User: A glutamate sits on a loop between two helices in this winged helix-turn-helix domain from Paenibacillus macerans. How does the antibody Fv meet it?

Target: MKNDLPCALSHSEILLLTRLTENLGHIVRYNELLSVLFTEISVSDLQVYISRLRKKIEENPRKPKYLISIKGIGYMLMANRK

Starting Fv: VH: QVQLQQPGTDLVKPGASVKLSCKASGYTFTDFYMHWVKQRPGQGLEWIGNIFPDVDKINQNEKFKNKATLTVDKSSSTAYMHLSSLTSEDSAVYYCAIKKRPKSYWGQGTTLTVSS VL: DIVMTQSQKFMSTSVGDRVSVTCKASQNILNLLAWYQQKPGQSPKALIYSASNRASGVPDRFTGSGSGTDFTLTISDVQSEDLTEYFCEQSYESTRTFGGGTKLEIK

Predicted complex (target, then binder):
């Protein structure tokens, strides 16, 4: 995550991040992520929320280190590396 | 409370253009797709497209590709739909809507009449 | 585009009956289907989201079921205010589509 930046998260971003954090280091499938949101969107529309979240938590959103796509399956939030 | 405010009616000449507005309040405007739906008199609902206000991502029905242009003004929480080259087939009620569980919110609709 | 088919444009029923409105998708849409009610002169109102979840304020007599391609809205104990029009909508693709609508009429 970004170093102590005062980045306000939207309600949708909090919901997604919470579920990803609850499953840290494990894949969360698309339909599980869709189920936590308070809106009706397609799987492809989920990318818009993920992109916005990456801009707030990644040092380089184009080359994410923490919020990883698992193509065709879902997303995963990575634990810190040691 | 979530509200979507649309003007009630608009009367225009064929060949003109019109810019329909939808002013949103009571929720985080940039966190939800804004949808636009057409309904001709006595007919069903036809999805025009949607726009995600934060990044101006647009999904649009190919039927309306050259008819409708979707924009937003984030500072006023207002969505716009520009309709060009109006014909009588464009006479309809136009709704804006968002899908925010556990319900959906719809504007009251703008009745557009295209008449010579 | 995903075609949503409501095969019956009109259905006759009586107050107190049970009626089922059907919607068929041209491909698997999982459970990404909503039902709307529309009364004359009014905006659509969401009844069901995600195939089976009732929207806020919707009476228990409205139930949604199905997944994949075949979906049903069931109204138990039909009331006079239910004699209006119903649309399904898929949100599986970014390009949304509605069914053609089903009007419930008094028998």
């Amino acid at each position: 995550m970004k170093n102590d930046l005062p980045c306000a998260l939207s309600h949708s971003e909090i919901l997604l991040l919470t579920r990803l954090t609850e499953n840290l280091g494990h894949i969360v499938r698309y339909n599980e992520l869709l189920s936590v949101l308070f809106t009706e969107i397609s799987v492809s529309d989920l990318q818009v929320y993920i992109s916005r979240l990456r801009k707030k938590i990644e040092e380089n959103p184009r080359k994410p280190k923490y919020l990883i796509s698992i193509k065709g399956i879902g997303y995963m939030l990575m634990a810190n590396r040691k | 409370q979530v509200q979507l405010q649309q003007p009630g009616t608009d009367l225009v000449k064929p060949g003109a253009s019109v810019k329909l507005s939808c002013k949103a309040s009571g929720y985080t405007f940039t966190d939800f797709y804004m949808h636009w739906v057409k309904q001709r008199p006595g007919q069903g609902l036809e999805w025009i497209g949607n726009i995600f206000p934060d990044v101006d991502k647009i999904n649009q029905n190919e039927k309306f590709k050259n008819k409708a242009t979707l924009t937003v003004d984030k500072s006023s929480s207002t969505a716009y739909m520009h309709l060009s080259s109006l014909t009588s087939e464009d006479s309809a009620v136009y709704y804006c809507a968002i899908k925010k569980r556990p319900k959906s919110y719809w504007g009251q609709g703008t009745t557009l009449t295209v008449s010579s | 585009d995903i075609v949503m088919t409501q095969s019956q444009k009109f259905m006759s029923t009586s107050v107190g009956d049970r009626v089922s409105v059907t919607c068929k998708a041209s491909q698997n849409i999982l459970n990404l289907l909503a039902w709307y009610q529309q009364k004359p002169g009014q905006s659509p109102k969401a009844l069901i989201y995600s195939a089976s979840n009732r929207a806020s304020g919707v009476p228990d007599r409205f139930t949604g079921s199905g997944s994949g391609t075949d979906f049903t809205l069931t109204i138990s104990d039909v009331q006079s205010e239910d004699l209006t029009e119903y649309f399904c909508e898929q949100s599986y693709e970014s390009t949304r589509t509605f069914g053609g609508g089903t009007k419930l009429e008094i028998k």

Reply: Structures and outcomes here are all computed, with each mutation's effect inferred from a predicted interface rather than measured. Numbering is sequential along each chain; binder residues carry HC (heavy) or LC (light), and unlabelled ones are the target's.

That glutamate, Glu40, pairs with HC Arg101. Nearby, Asp45 pairs with LC Arg96, and Arg52 with HC Asp31 and HC Asp54. Each mutant is compared with the parent, the best design so far.

User: Does HC p.Phe52Asn/LC p.Arg96Ser strengthen the hold on the target?

Reply: No, predicted binding stays roughly where it was. HC Phe52 lies against Val48, Tyr49 and Arg52, while LC Arg96 binds Asp45 and the Glu40 backbone. Neither smaller replacement keeps a steady contact. New contacts from LC Tyr92 to Val43 and HC Arg101 to Leu34 may compensate. The parent stays.

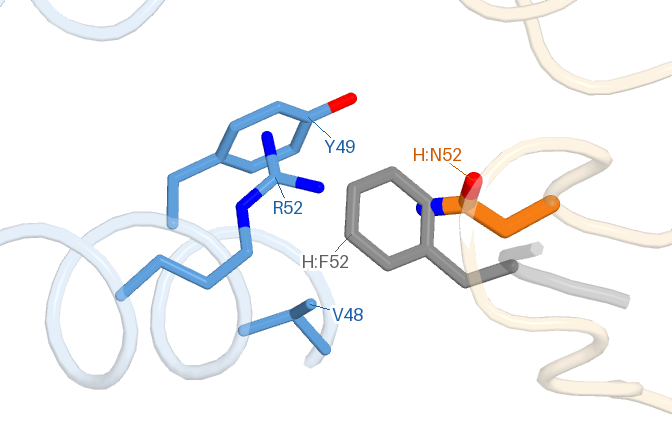
HC p.Phe52Asn by Val48, Tyr49 and Arg52, with the old side chain gray, the new orange and target residues blue. Only one of the repeated predictions is pictured each time, with dashes for its possible hydrogen bonds; the description keeps to bonds found in a majority of the models.

User: Does HC p.Asp31Glu/p.Phe32Arg/p.Phe52Ser weaken binding?

Reply: Yes, it is predicted to. The model cannot place this mutant reliably. It lengthens the acid that hydrogen-bonds to Ser10 and Ser12 and removes two rings that rest on the target, but their effects cannot be separated.

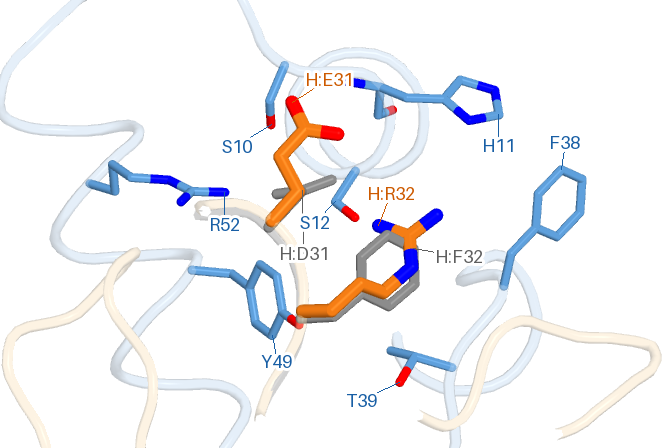
HC p.Asp31Glu/p.Phe32Arg overlaid on the parent's pose, near Ser12, Thr39 and Arg52.

User: Does HC p.Phe52His/p.Lys100Leu make this a better binder?

Reply: No, it is predicted to be little different. HC His52 keeps the ring's packing and adds hydrogen bonds to Tyr49 and Arg52, though LC Arg96 loses its bond to Glu40. HC position 100 only grazes the target either way. The parent stays.

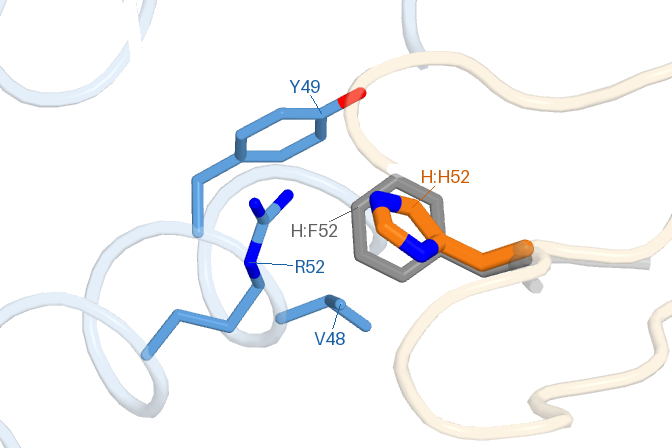
HC p.Phe52His beside Val48, Tyr49 and Arg52.

User: Suppose HC p.Phe32Tyr/LC p.Leu30Gln were present. Would the binder be poorer?

Reply: No, the prediction is a better one, and it becomes the parent. HC Tyr32 rests on Thr39 as phenylalanine does. In CDR-L1, a leucine without steady contacts gives way to an amide that hydrogen-bonds to Asn31. Either mutation could be responsible.

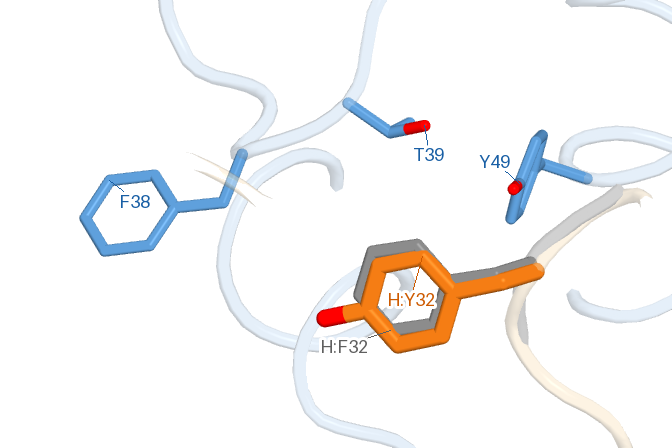
HC p.Phe32Tyr near Phe38, Thr39 and Tyr49.

User: Does HC p.Asp54Glu disrupt association?

Reply: Yes, modelled association suffers. The Arg52 salt bridge survives and gains packing, while a hydrogen bond from LC Ser50 to Glu40 disappears. The extra methylene may nudge the pose, but the local contacts don't explain the decline.

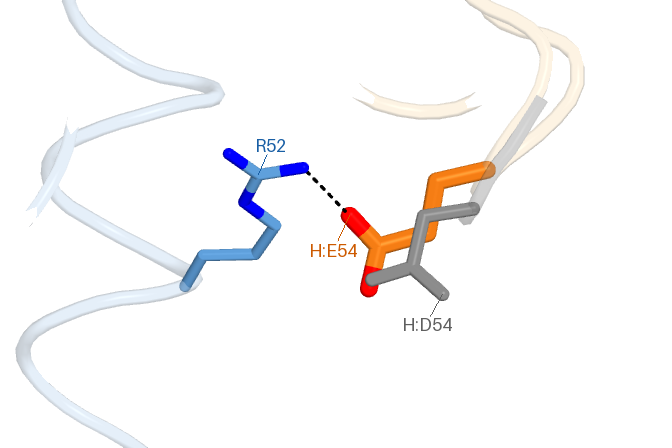
HC p.Asp54Glu beside Arg52.

User: Does HC p.Asp31Thr/p.Tyr32Glu strengthen the grip?

Reply: No, computed binding is about level. HC Thr31 gives up the aspartate's bonds to Ser10, Ser12, Tyr49 and Arg52, while HC Glu32 hydrogen-bonds to Thr39. New salt bridges, HC Lys57 to Asp45 and HC Lys99 to Glu40, may offset the loss. The parent stays.

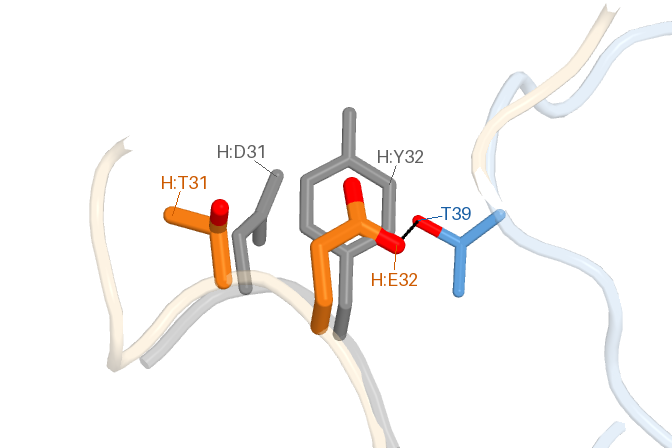
HC p.Asp31Thr/p.Tyr32Glu near Thr39, with the parent overlaid on the mutant's pose.

User: Does HC p.Tyr32Lys/p.Asp54Gly/p.Asn59Ile weaken binding?

Reply: Yes, severely in the prediction, and no dependable pose emerges. The mutant removes the ring on Thr39, an acid paired with Arg52 and an amide bonded to Asp45, so no single loss can be blamed.

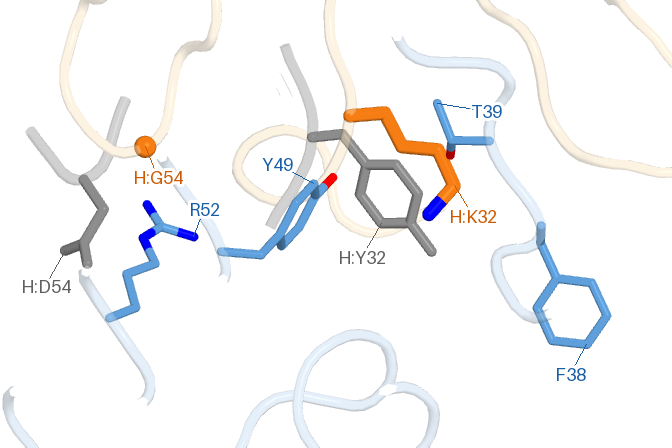
HC p.Tyr32Lys/p.Asp54Gly near Thr39, Tyr49 and Arg52.

User: Does HC p.Tyr32Arg alone make a better binder?

Reply: No, a worse one is predicted. Arginine still lies against Thr39 and adds a hydrogen bond to Ser12, but the LC Ser50 bond to Glu40 goes. Positive charge may be unwelcome on this loop, which faces Arg52.

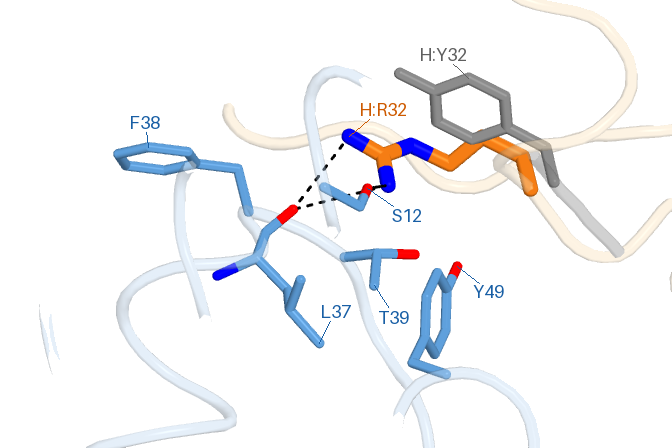
HC p.Tyr32Arg near Ser12, Phe38 and Thr39.

User: With HC p.Asp31Ser/LC p.Ser94Thr, would the binder be poorer?

Reply: Yes, far poorer by prediction, with no trustworthy pose. HC Ser31 lacks the charge to pair with Arg52, and threonine's methyl might crowd the spot where LC Ser94 hydrogen-bonds to Ser42, Ser44 and Asp45. Either or both could matter.

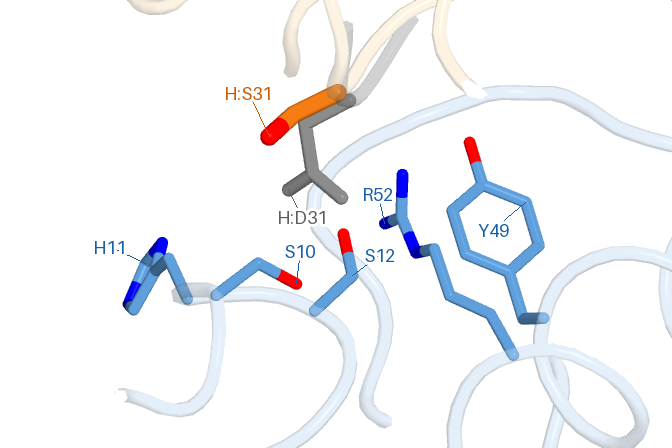
HC p.Asp31Ser overlaid on the parent's pose, near Ser10, Ser12 and Arg52.

User: Does HC p.Asp31Thr/p.Lys100Ser/p.Arg101Tyr disrupt association?

Reply: Yes, it is expected to be weaker. The aspartate's network goes, and HC Ser100 only brushes the target. HC Tyr101 lies along Phe38, Thr39 and Glu40 but loses arginine's salt bridge and its bond to the Leu37 backbone. New bridges from HC Lys57 and HC Lys99 apparently fall short.

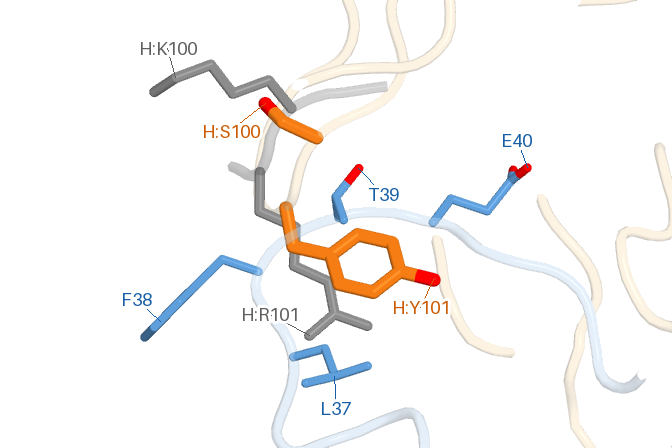
HC p.Arg101Tyr/p.Lys100Ser by Leu37, Phe38 and Glu40, with the parent overlaid on the mutant's pose.

User: Does LC p.Leu32Gln strengthen the hold?

Reply: Yes, predicted binding strengthens, making this the parent. Leucine has no steady partner here, whereas glutamine hydrogen-bonds to the Ile41 backbone. A neutral amide seems well suited to that loop's exposed backbone. HC Tyr33 also gains packing on Val48.

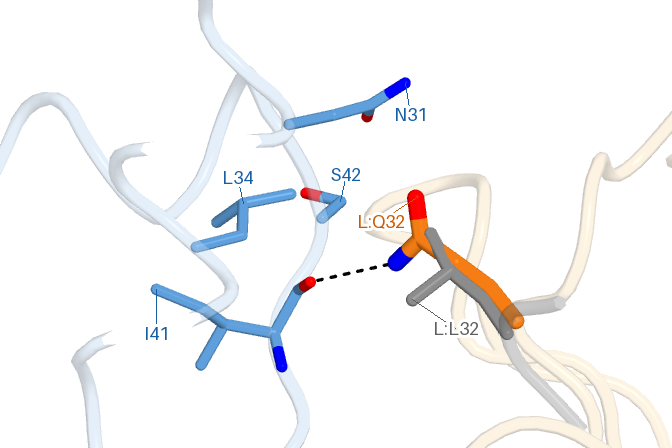
LC p.Leu32Gln near Asn31, Ile41 and Ser42.

User: Does HC p.Asp31Lys weaken binding?

Reply: Yes, drastically in the model, which finds no convincing pose. An acid bonded to Ser10, Ser12 and Arg52 becomes a long, positive side chain. Since threonine is tolerated in one combination, repulsion from Arg52 probably adds to the cost of losing those bonds.

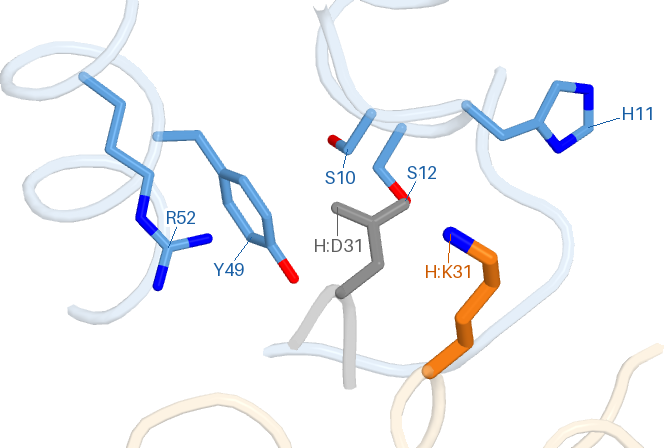
HC p.Asp31Lys near Ser10, Ser12 and Arg52.

User: Does HC p.Arg101Tyr by itself make a better binder?

Reply: No, the prediction is worse. This CDR-H3 position keeps its backbone bond and packing with Phe38, but again loses the Glu40 salt bridge and the Leu37 bond. Packing by a ring seems a poor substitute for arginine's charge and hydrogen bond donors.

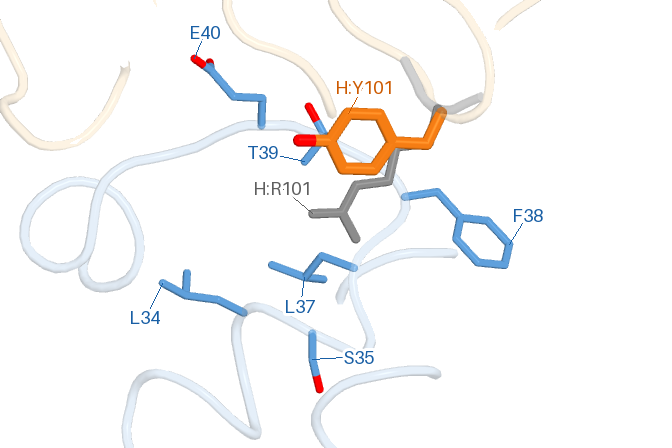
HC p.Arg101Tyr beside Leu37, Phe38, Thr39 and Glu40.

User: Suppose LC p.Gln32Glu were present. Would the binder be poorer?

Reply: Yes, a poorer one is predicted. Glutamate has nearly the same shape but cannot donate a hydrogen bond. The link to Ile41 vanishes and a negative charge sits near Glu40, probably repelling it.

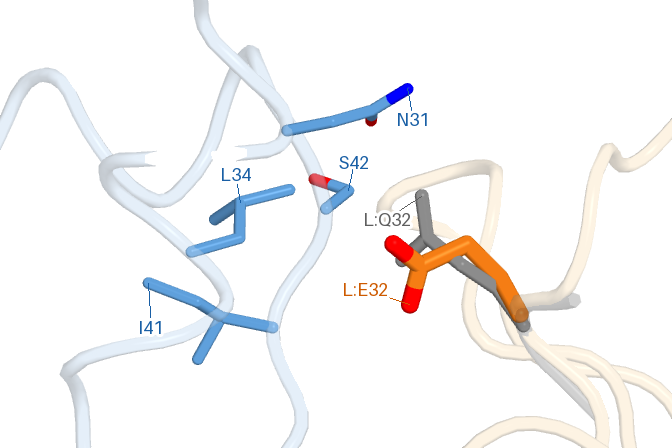
LC p.Gln32Glu near Asn31, Ile41 and Ser42.

User: Does HC p.Phe52Leu/p.Lys57His/p.Lys100Arg disrupt association?

Reply: No, modelled association is promoted, and this becomes the parent. HC Leu52 keeps only the Tyr49 contact, HC His57 takes over lysine's place against Val48, and HC Arg100 still just skims Phe38. HC Tyr33 now packs against Tyr49 instead of Val48, and HC Val55 meets Arg52. The smaller leucine may let its neighbours settle, though no mutation can be singled out.

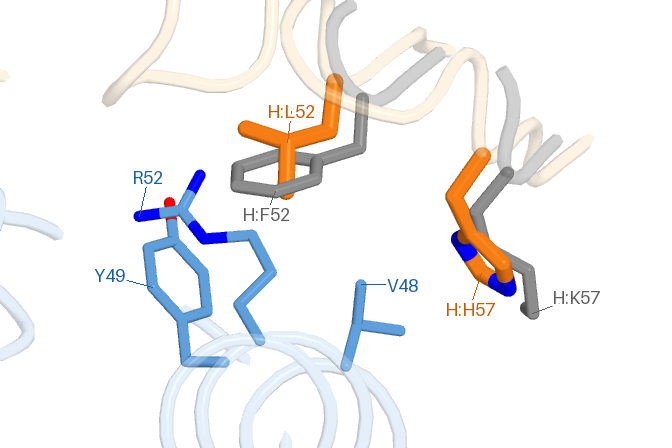
HC p.Phe52Leu/p.Lys57His beside Val48, Tyr49 and Arg52.

User: Which design is best overall, and what does this target want?

Reply: That last mutant, with a confident modelled interface and far better predicted binding than the start. It carries HC p.Phe32Tyr/p.Phe52Leu/p.Lys57His/p.Lys100Arg and LC p.Leu30Gln/p.Leu32Gln.

Final Fv: VH: QVQLQQPGTDLVKPGASVKLSCKASGYTFTDYYMHWVKQRPGQGLEWIGNILPDVDHINQNEKFKNKATLTVDKSSSTAYMHLSSLTSEDSAVYYCAIKRRPKSYWGQGTTLTVSS VL: DIVMTQSQKFMSTSVGDRVSVTCKASQNIQNQLAWYQQKPGQSPKALIYSASNRASGVPDRFTGSGSGTDFTLTISDVQSEDLTEYFCEQSYESTRTFGGGTKLEIK

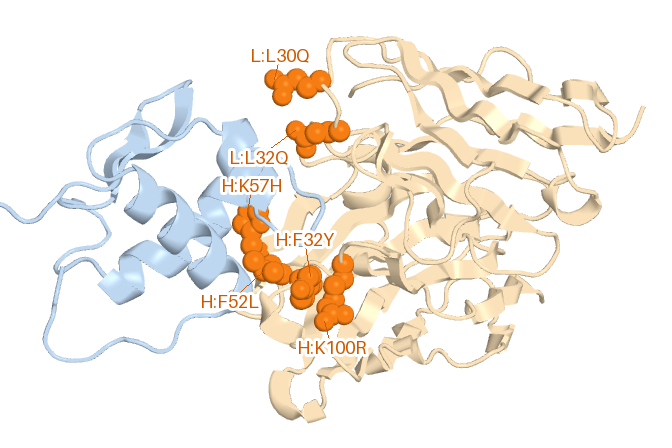
The final complex, target pale blue and binder pale orange, with side chains that differ from the start as orange spheres.

The predictions favor short acids at HC 31 and HC 54 for Arg52, arginine at HC 101 for Glu40 and the nearby backbone, and a neutral amide at LC 32 for the Ile41 backbone. The best design also keeps HC Tyr32 on Thr39, and HC Asn59, LC Ser94 and LC Arg96 around Asp45, though these are never shown individually to be essential. HC 52, over Tyr49, appears tolerant and need not be aromatic.

The predictions argue against lysine at HC 31, arginine at HC 32, a longer acid at HC 54, tyrosine at HC 101, and an acid at LC 32 next to Glu40.